# Substitutions in a nanobody against sporulation protein YabP

The target is sporulation protein YabP from Bacillota: MNDDLANLGQNIILEDRSKLSISGVEQVDNFNENTISLGTVRGGITIKGEDLNISKLNLEDGNVIIDGTINSITYINKEATGGKGGGFLGKMFK

The starting nanobody, numbered sequentially and not by an antibody scheme, is: QVQLVESGGGLVQAGGSLRLSCAASGSISSKATMGWYRQAPGKQRELVAAITSDDRTFYADSVKGRFTLSRDNAKNTVYLQMNSLKPEDTAVYYCNVLDSGEYWGQGTQVTVSS

Modelled complex:
Amino acid sequence: MNDDLANLGQNIILEDRSKLSISGVEQVDNFNENTISLGTVRGGITIKGEDLNISKLNLEDGNVIIDGTINSITYINKEATGGKGGGFLGKMFK
Amino acid sequence: QVQLVESGGGLVQAGGSLRLSCAASGSISSKATMGWYRQAPGKQRELVAAITSDDRTFYADSVKGRFTLSRDNAKNTVYLQMNSLKPEDTAVYYCNVLDSGEYWGQGTQVTVSS
Repeated sequence: MNDDLANLGQNIILEDRSKLSISGVEQVDNFNENTISLGTVRGGITIKGEDLNISKLNLEDGNVIIDGTINSITYINKEATGGKGGGFLGKMFK
Repeated sequence: QVQLVESGGGLVQAGGSLRLSCAASGSISSKATMGWYRQAPGKQRELVAAITSDDRTFYADSVKGRFTLSRDNAKNTVYLQMNSLKPEDTAVYYCNVLDSGEYWGQGTQVTVSS
């Protein structure tokens, strides 16, 4: 069904504030122990925390698993950050 | 089924270079994500670098500019060129392939002495 892609576009599951699973991930913009920045089918996501690491990255399925202490998960519009991504192209194709 | 074999680890002085190789036997998806993880004593295993089927690469900030990940699709092999090595790079390095399944190598030790 056409709606299956929209319904399966993204899930975010946070367990015990220490294991974060995100679907619909298309790219990883940067990552270190305090910040992980992702491009996703629903826009950019910035994860802030402590002792963060990516324990699993599967961009074929669009799945990322992040370990560490999660302080925040924030959707951001990426149009201001690079010009490659969704903001500029999103304007052109909407 | 895929089996992964790492090679190229060893002992090197700080500032030196090593090149890790990971050869995959069997079939891997043309869309697999391949990469390297490492685990230092007393620490969790962490992603070092990953490469997508369309050759986009992603690096942990601690290794950017020093490590280069590449892939030779004809040989089903991924390489990690490690330059300007530091003692904090000491770890067991694991190759990883993710497609419809999840595959890990046995690990190869990298030790960087000061």

All structures here are computed, and each verdict on binding is a prediction from a modeled interface, not a measurement.

## Mutant 1: T33I

T33I, in CDR1, is predicted to weaken binding relative to the starting design, which serves as the reference. The binder's T33 lies at the edge of contact with target residues L57, N58, L59 and E60. Isoleucine keeps the branched shape but replaces the hydroxyl with hydrocarbon, which may suit this partly polar stretch poorly. The mutant has no reliable pose, and T33 stays.

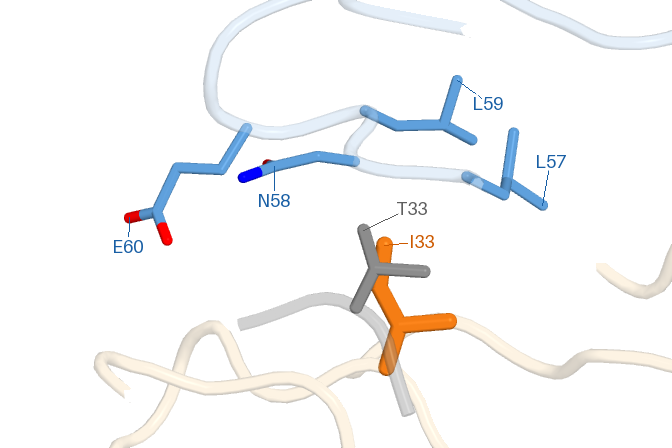
T33I beside target L57, N58, L59 and E60, with the old side chain in gray, the new one in orange and target residues in blue. Throughout, dashed lines are the polar contacts of just the one model drawn; the discussion ignores those that don't recur across predictions.

## Mutant 2: S100G

The CDR3 substitution S100G is predicted to strengthen binding. Serine only grazes target E60, and glycine makes no consistent contact with the target, so the contacts do not explain the gain. Glycine's greater backbone freedom may help the loop settle. This mutant becomes the reference.

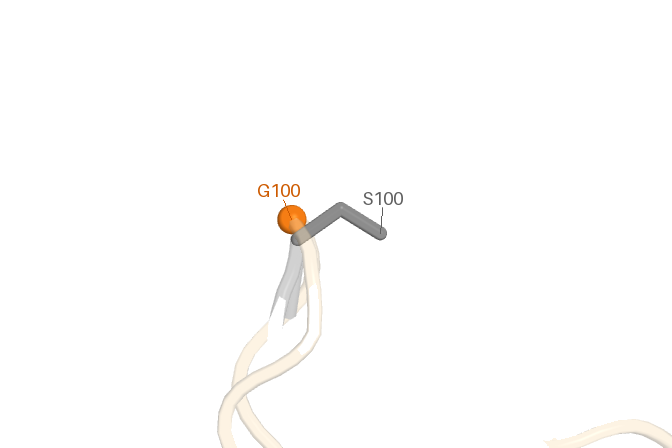
S100G, with no target residue near enough to be drawn.

## Mutant 3: A50G

With A50G, in CDR2, predicted binding weakens. The alanine methyl group makes only marginal contact with target L57, yet without it the model finds no dependable arrangement for the complex. The methyl may fill a small space or steady the binder's strand, which glycine would loosen. A50 is retained.

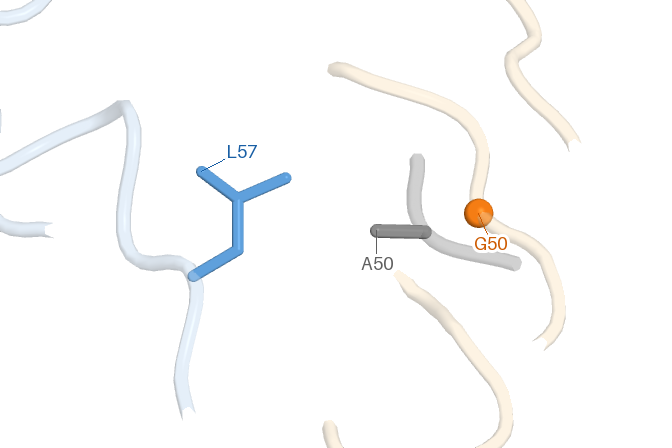
A50G next to target L57.

## Mutant 4: T33I

Made again, now alongside G100, T33I is predicted to weaken binding greatly. Threonine still just brushes the target from L57 to E60, and isoleucine again leaves the pose uncertain. The same direction in two backgrounds suggests that a lightly touching residue can still matter. The reference stands.

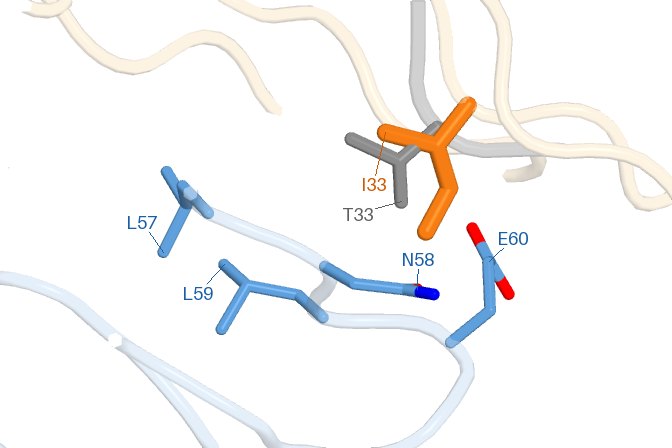
T33I laid onto the earlier design's pose, with target L57, N58, L59 and E60.

## Mutant 5: K31L and F58K

Together, K31L in CDR1 and F58K in CDR2 are predicted to weaken binding sharply. In the reference, the binder's K31 skims target E60, while its F58 packs against target Q27, V28 and L59. The pair removes a positive charge near a glutamate and puts one beside two hydrophobic side chains. Either change could be costly, but no trustworthy pose emerges and their effects cannot be separated. Neither is kept.

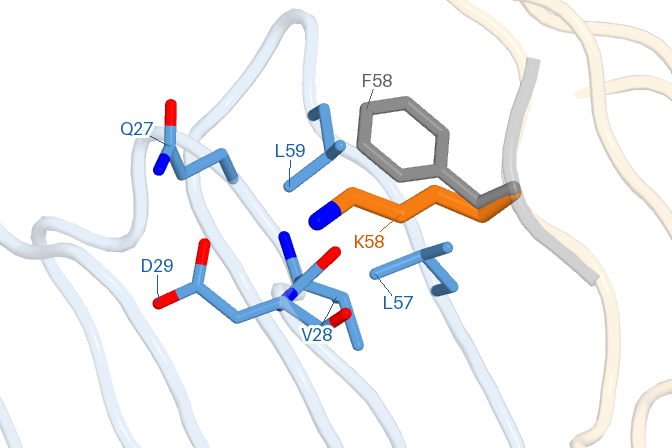
F58K laid onto the earlier design's pose, near target Q27, V28, D29, L57 and L59.

## Mutant 6: R56K

R56K, in CDR2, is predicted to weaken binding even though it preserves the charge. The binder's R56 donates a hydrogen bond to the backbone of target E26. Lysine is shorter and has a single amino group in place of the broad guanidinium, so it may reach that backbone less well. The mutant cannot be placed with confidence, and arginine remains.

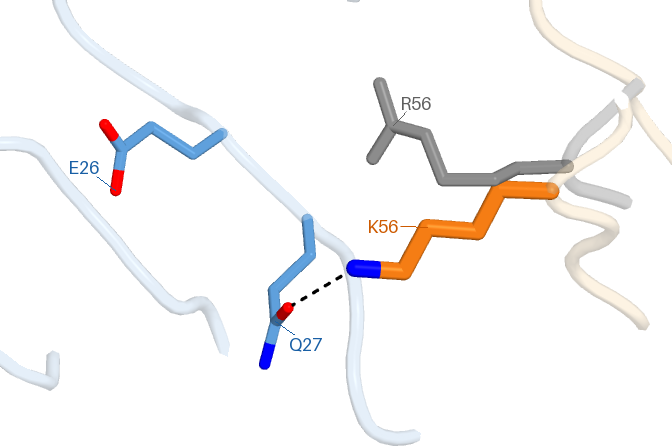
R56K with target E26 and Q27.

## Mutant 7: F58A

Predicted binding strengthens with F58A. The phenylalanine ring lies against target Q27, V28 and L59, whereas alanine keeps only the contact with V28. Elsewhere, the binder's T33 gains a hydrogen bond to target N58, and its D54 comes close to target E60, a potentially unfavorable meeting of negative charges.

One reading is that removing the ring lets the neighboring loops seat differently, with benefits that outweigh the lost packing. A58 joins G100 in the reference.

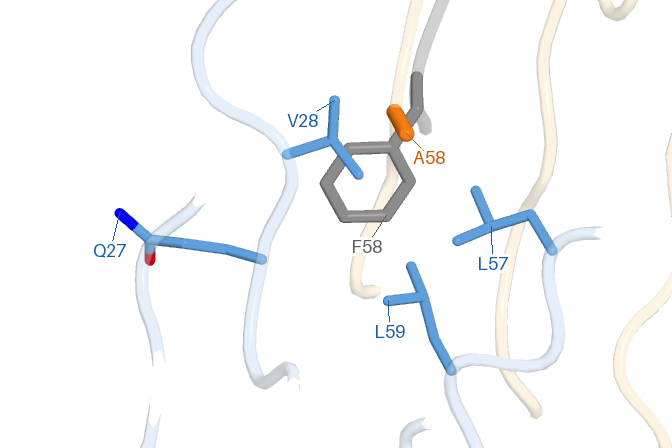
F58A among target Q27, V28, L57 and L59.

## Mutant 8: T52S

T52S, also in CDR2, is predicted to strengthen binding substantially. Threonine rests on target L59 and E60, while serine, one methyl group smaller, rests on L59 alone. The close approach between the binder's D54 and target E60 also disappears. Trimming the methyl plausibly lets the loop adjust and relieves that repulsion, without giving up the leucine contact. S52 is carried forward.

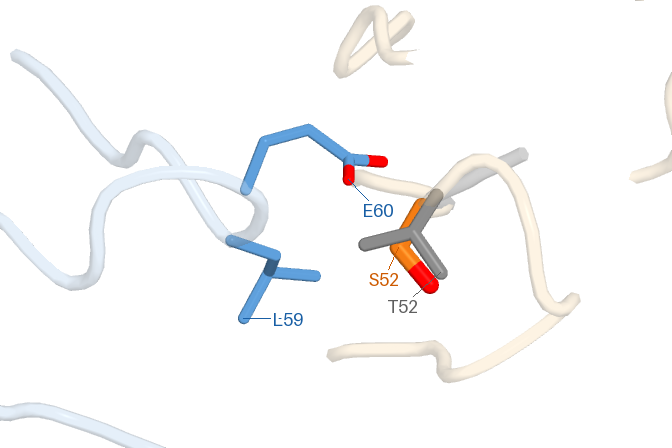
T52S beside target L59 and E60.

## Mutant 9: K31N

K31N leaves predicted binding essentially unchanged. Lysine and asparagine both make only slight contact with target E60, and the binder's T33 trades a hydrogen bond to target N58 for one to E60. The positive charge at position 31 thus appears to contribute little in this background. With no gain, the reference keeps K31.

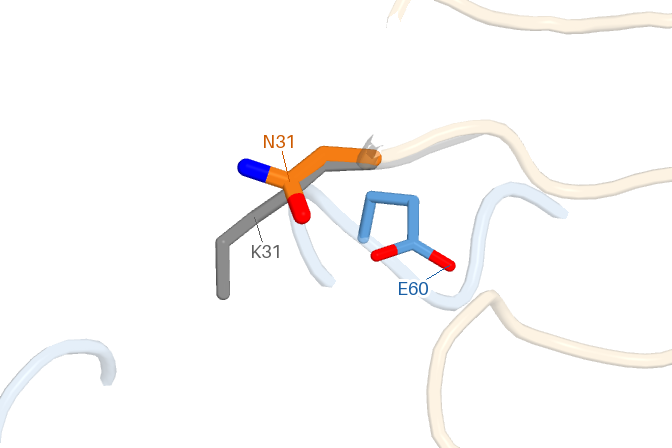
K31N near target E60.

## Mutant 10: A32P

A large loss of predicted binding follows A32P in CDR1. Alanine and proline each only graze target E60, so the contacts offer no explanation. Proline restricts backbone geometry and lacks an amide hydrogen, and it may strain the loop immediately before the binder's T33. It is not adopted.

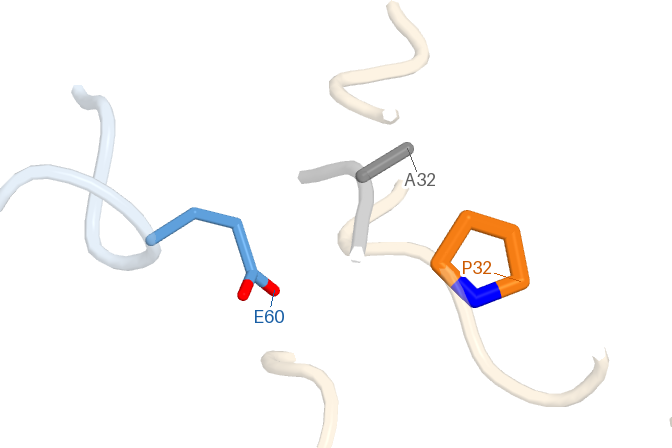
A32P near target E60.

## Mutant 11: A50Y

A50Y is predicted to weaken binding severely. Where alanine lightly touches target L57 and L59, tyrosine packs against V28, L57 and L59 and hydrogen-bonds to the V28 backbone. Other contacts appear too: binder Q44 meets target D67, binder L98 meets target E60, and the backbone of binder D99 bonds to E60.

However, the binder's T33 loses its packing and hydrogen bond with target N58, as well as its bond to the L59 backbone. The ring seems to gain its contacts by displacing better ones. Since glycine also fares worse, alanine may be about the right size here, and it stays.

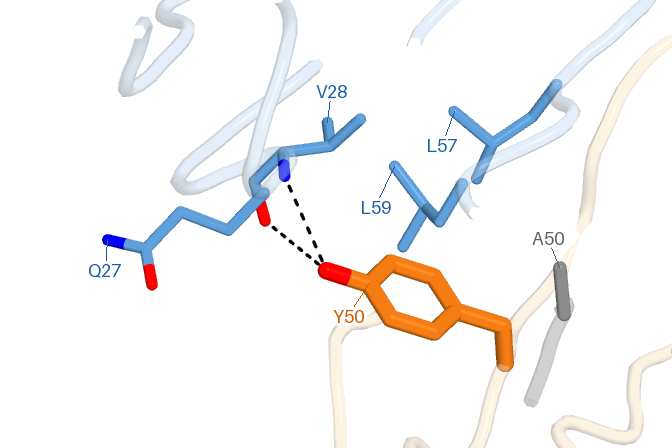
A50Y among target Q27, V28, L57 and L59.

## Mutant 12: Y59W

Y59W, in CDR2, is predicted to have little effect on binding. Both aromatic side chains remain at the fringe of target F31, so the larger ring adds no real packing there. The binder's R56 gains contact with target L59, and its T33 again switches a hydrogen bond from target N58 to E60. These shifts bring no net benefit, and Y59 is kept.

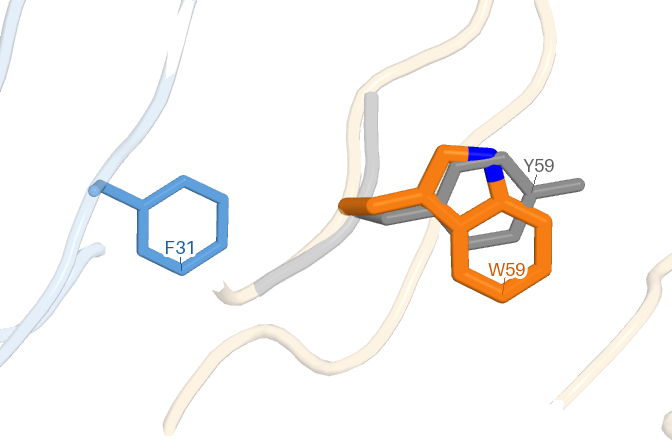
Y59W near target F31.

## Mutant 13: T33I and S53L

Combining T33I with the CDR2 substitution S53L is predicted to weaken binding markedly. In the current reference, the binder's T33 packs against target N58 and hydrogen-bonds to it and to the backbones of L59 and E60. The binder's S53 bonds to E60 through both backbone and side chain.

The substitutions strip two hydroxyls from this polar network, and no convincing pose remains. T33I is already unfavorable alone in earlier backgrounds, so the cost of S53L is unknown. Both are discarded.

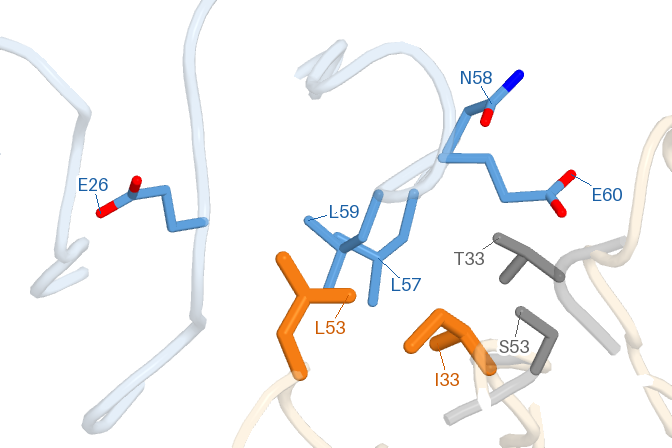
T33I and S53L with target E26, L57, N58, L59 and E60.

## Mutant 14: T33P

T33P is predicted to weaken binding by a wide margin. Proline offers neither a hydroxyl nor a backbone amide hydrogen to sustain threonine's bonds with target N58, L59 and E60, and it may also distort CDR1. The model settles on no clear pose, and the reference is unchanged.

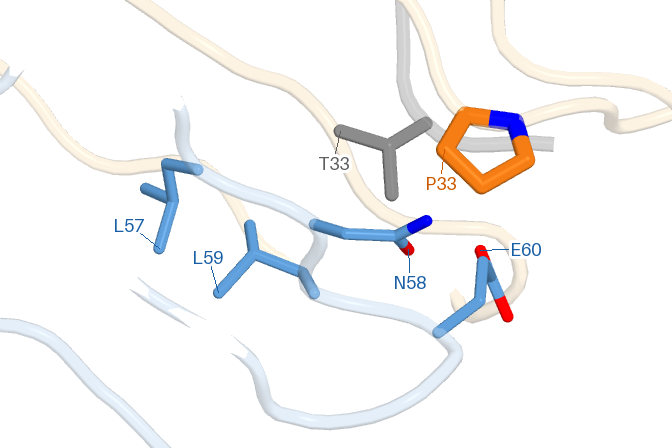
T33P laid onto the earlier design's pose, with target L57, N58, L59 and E60.

## Mutant 15: R56Y

Predicted binding holds about level with R56Y. Arginine hydrogen-bonds to the backbones of target E26 and L59. Tyrosine instead lies against Q27 and L59 and bonds to the V28 backbone. Meanwhile, the binder's A58 loses contact with V28, and its T33 exchanges a bond to target N58 for one to E60.

Taken with R56K, this suggests that a large, flat group able to bond to the target backbone matters more than positive charge. The reference retains R56.

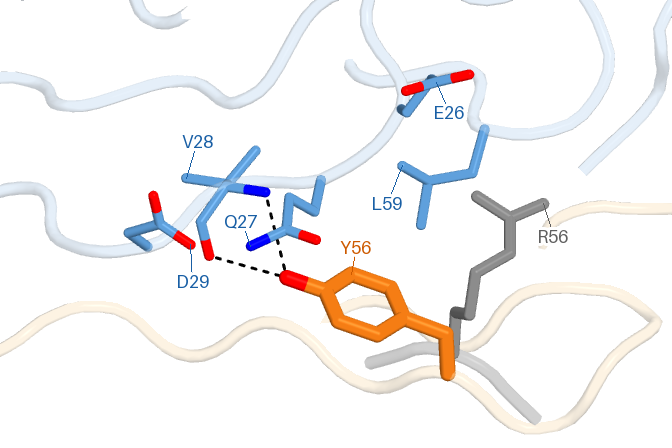
R56Y alongside target E26, Q27, V28, D29 and L59.

## Mutant 16: T33S

Although conservative, T33S is predicted to weaken binding greatly. The nanobody adopts a different pose, in which serine bonds to target N30 and the F31 backbone in place of threonine's partners N58, L59 and E60. A hydroxyl alone appears insufficient, just as branching alone is with isoleucine. Threonine probably serves by supplying both, with its methyl helping to orient the hydroxyl. T33 stays.

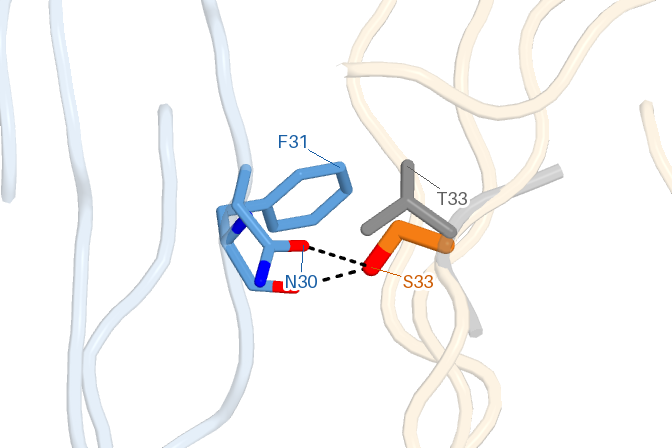
T33S with the old binder laid onto the new pose, beside target N30 and F31.

## Mutant 17: A32S and L98N

The pair A32S in CDR1 and L98N in CDR3 is predicted to strengthen binding. Serine, like alanine, hardly touches target E60. Leucine packs against target K56 and N58, whereas asparagine both contacts N58 and hydrogen-bonds to it, a natural match between two amides.

The binder's E102 gains packing on target K56, and its L47 gains a backbone hydrogen bond to target N53. Its T33 gives up N58 and the E60 backbone but bonds to the E60 side chain. The new amide pairing is a plausible source of the gain, though neither substitution is tested alone. Both enter the reference.

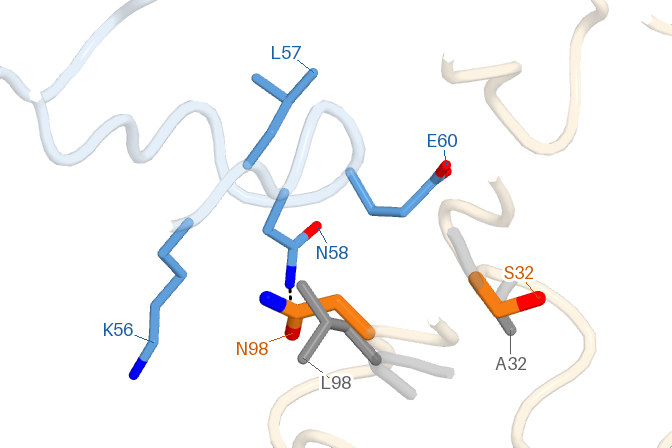
L98N and A32S with target K56, L57, N58 and E60.

## Mutant 18: A50D and A58G

A50D with A58G, both in CDR2, is predicted to weaken binding drastically. Aspartate puts a charge where the binder's A50 brushes hydrophobic target L57, and glycine removes the methyl with which its A58 meets target V28. Either could spoil this nonpolar patch, but the pose is unresolved and neither can be singled out. Both alanines remain.

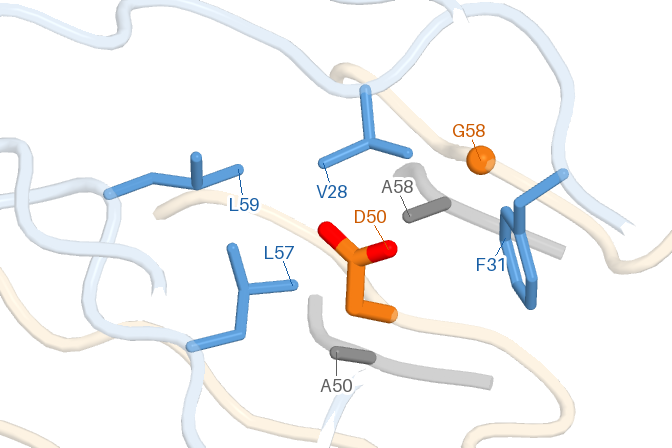
A58G and A50D near target V28, F31, L57 and L59.

## The final design

The best design overall is mutant 17, which carries A32S, T52S, F58A, L98N and S100G. It has a confidently modeled interface and is predicted to bind far more strongly than the starting nanobody.

Its sequence is: QVQLVESGGGLVQAGGSLRLSCAASGSISSKSTMGWYRQAPGKQRELVAAISSDDRTAYADSVKGRFTLSRDNAKNTVYLQMNSLKPEDTAVYYCNVNDGGEYWGQGTQVTVSS

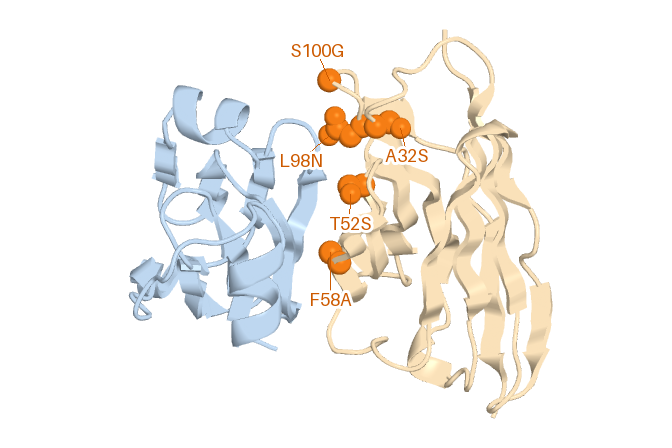
The whole final complex, with the target in pale blue, the binder in pale orange and side chains that differ from the start as orange spheres.

## What the predictions favor against YabP

The nanobody framework supplies much of the modeled interface. Binder L47, A60 and D61 pack around target F31, with L47 also meeting I54 and D61 hydrogen-bonding to F31 and N32. Binder Y37 rests on target S55, the backbones of R45 and L47 bond to target N53, and K64 reaches the target D29 backbone. These positions are not varied, so their importance is inferred from contacts alone.

Along the target stretch from K56 to E60, the predictions favor well-placed polar groups. Binder E102 forms a salt bridge with K56, N98 pairs with N58, and T33 and S53 bond to E60, with T33 also holding the L59 backbone. Threonine at position 33 is the clearest requirement, since isoleucine, proline and serine all fare worse.

Facing target V28, L57 and L59, the predictions favor small side chains: alanine at binder positions 50 and 58, and serine at 52. Position 56 suits arginine or tyrosine, each able to bond to the target backbone, better than lysine. Glycine is preferred to serine at 100, while K31N and Y59W make little difference.

The changes to avoid are proline at binder positions 32 and 33, glycine or a bulky ring at 50 and, more tentatively, new charges beside the hydrophobic patch or an acidic side chain close to target E60.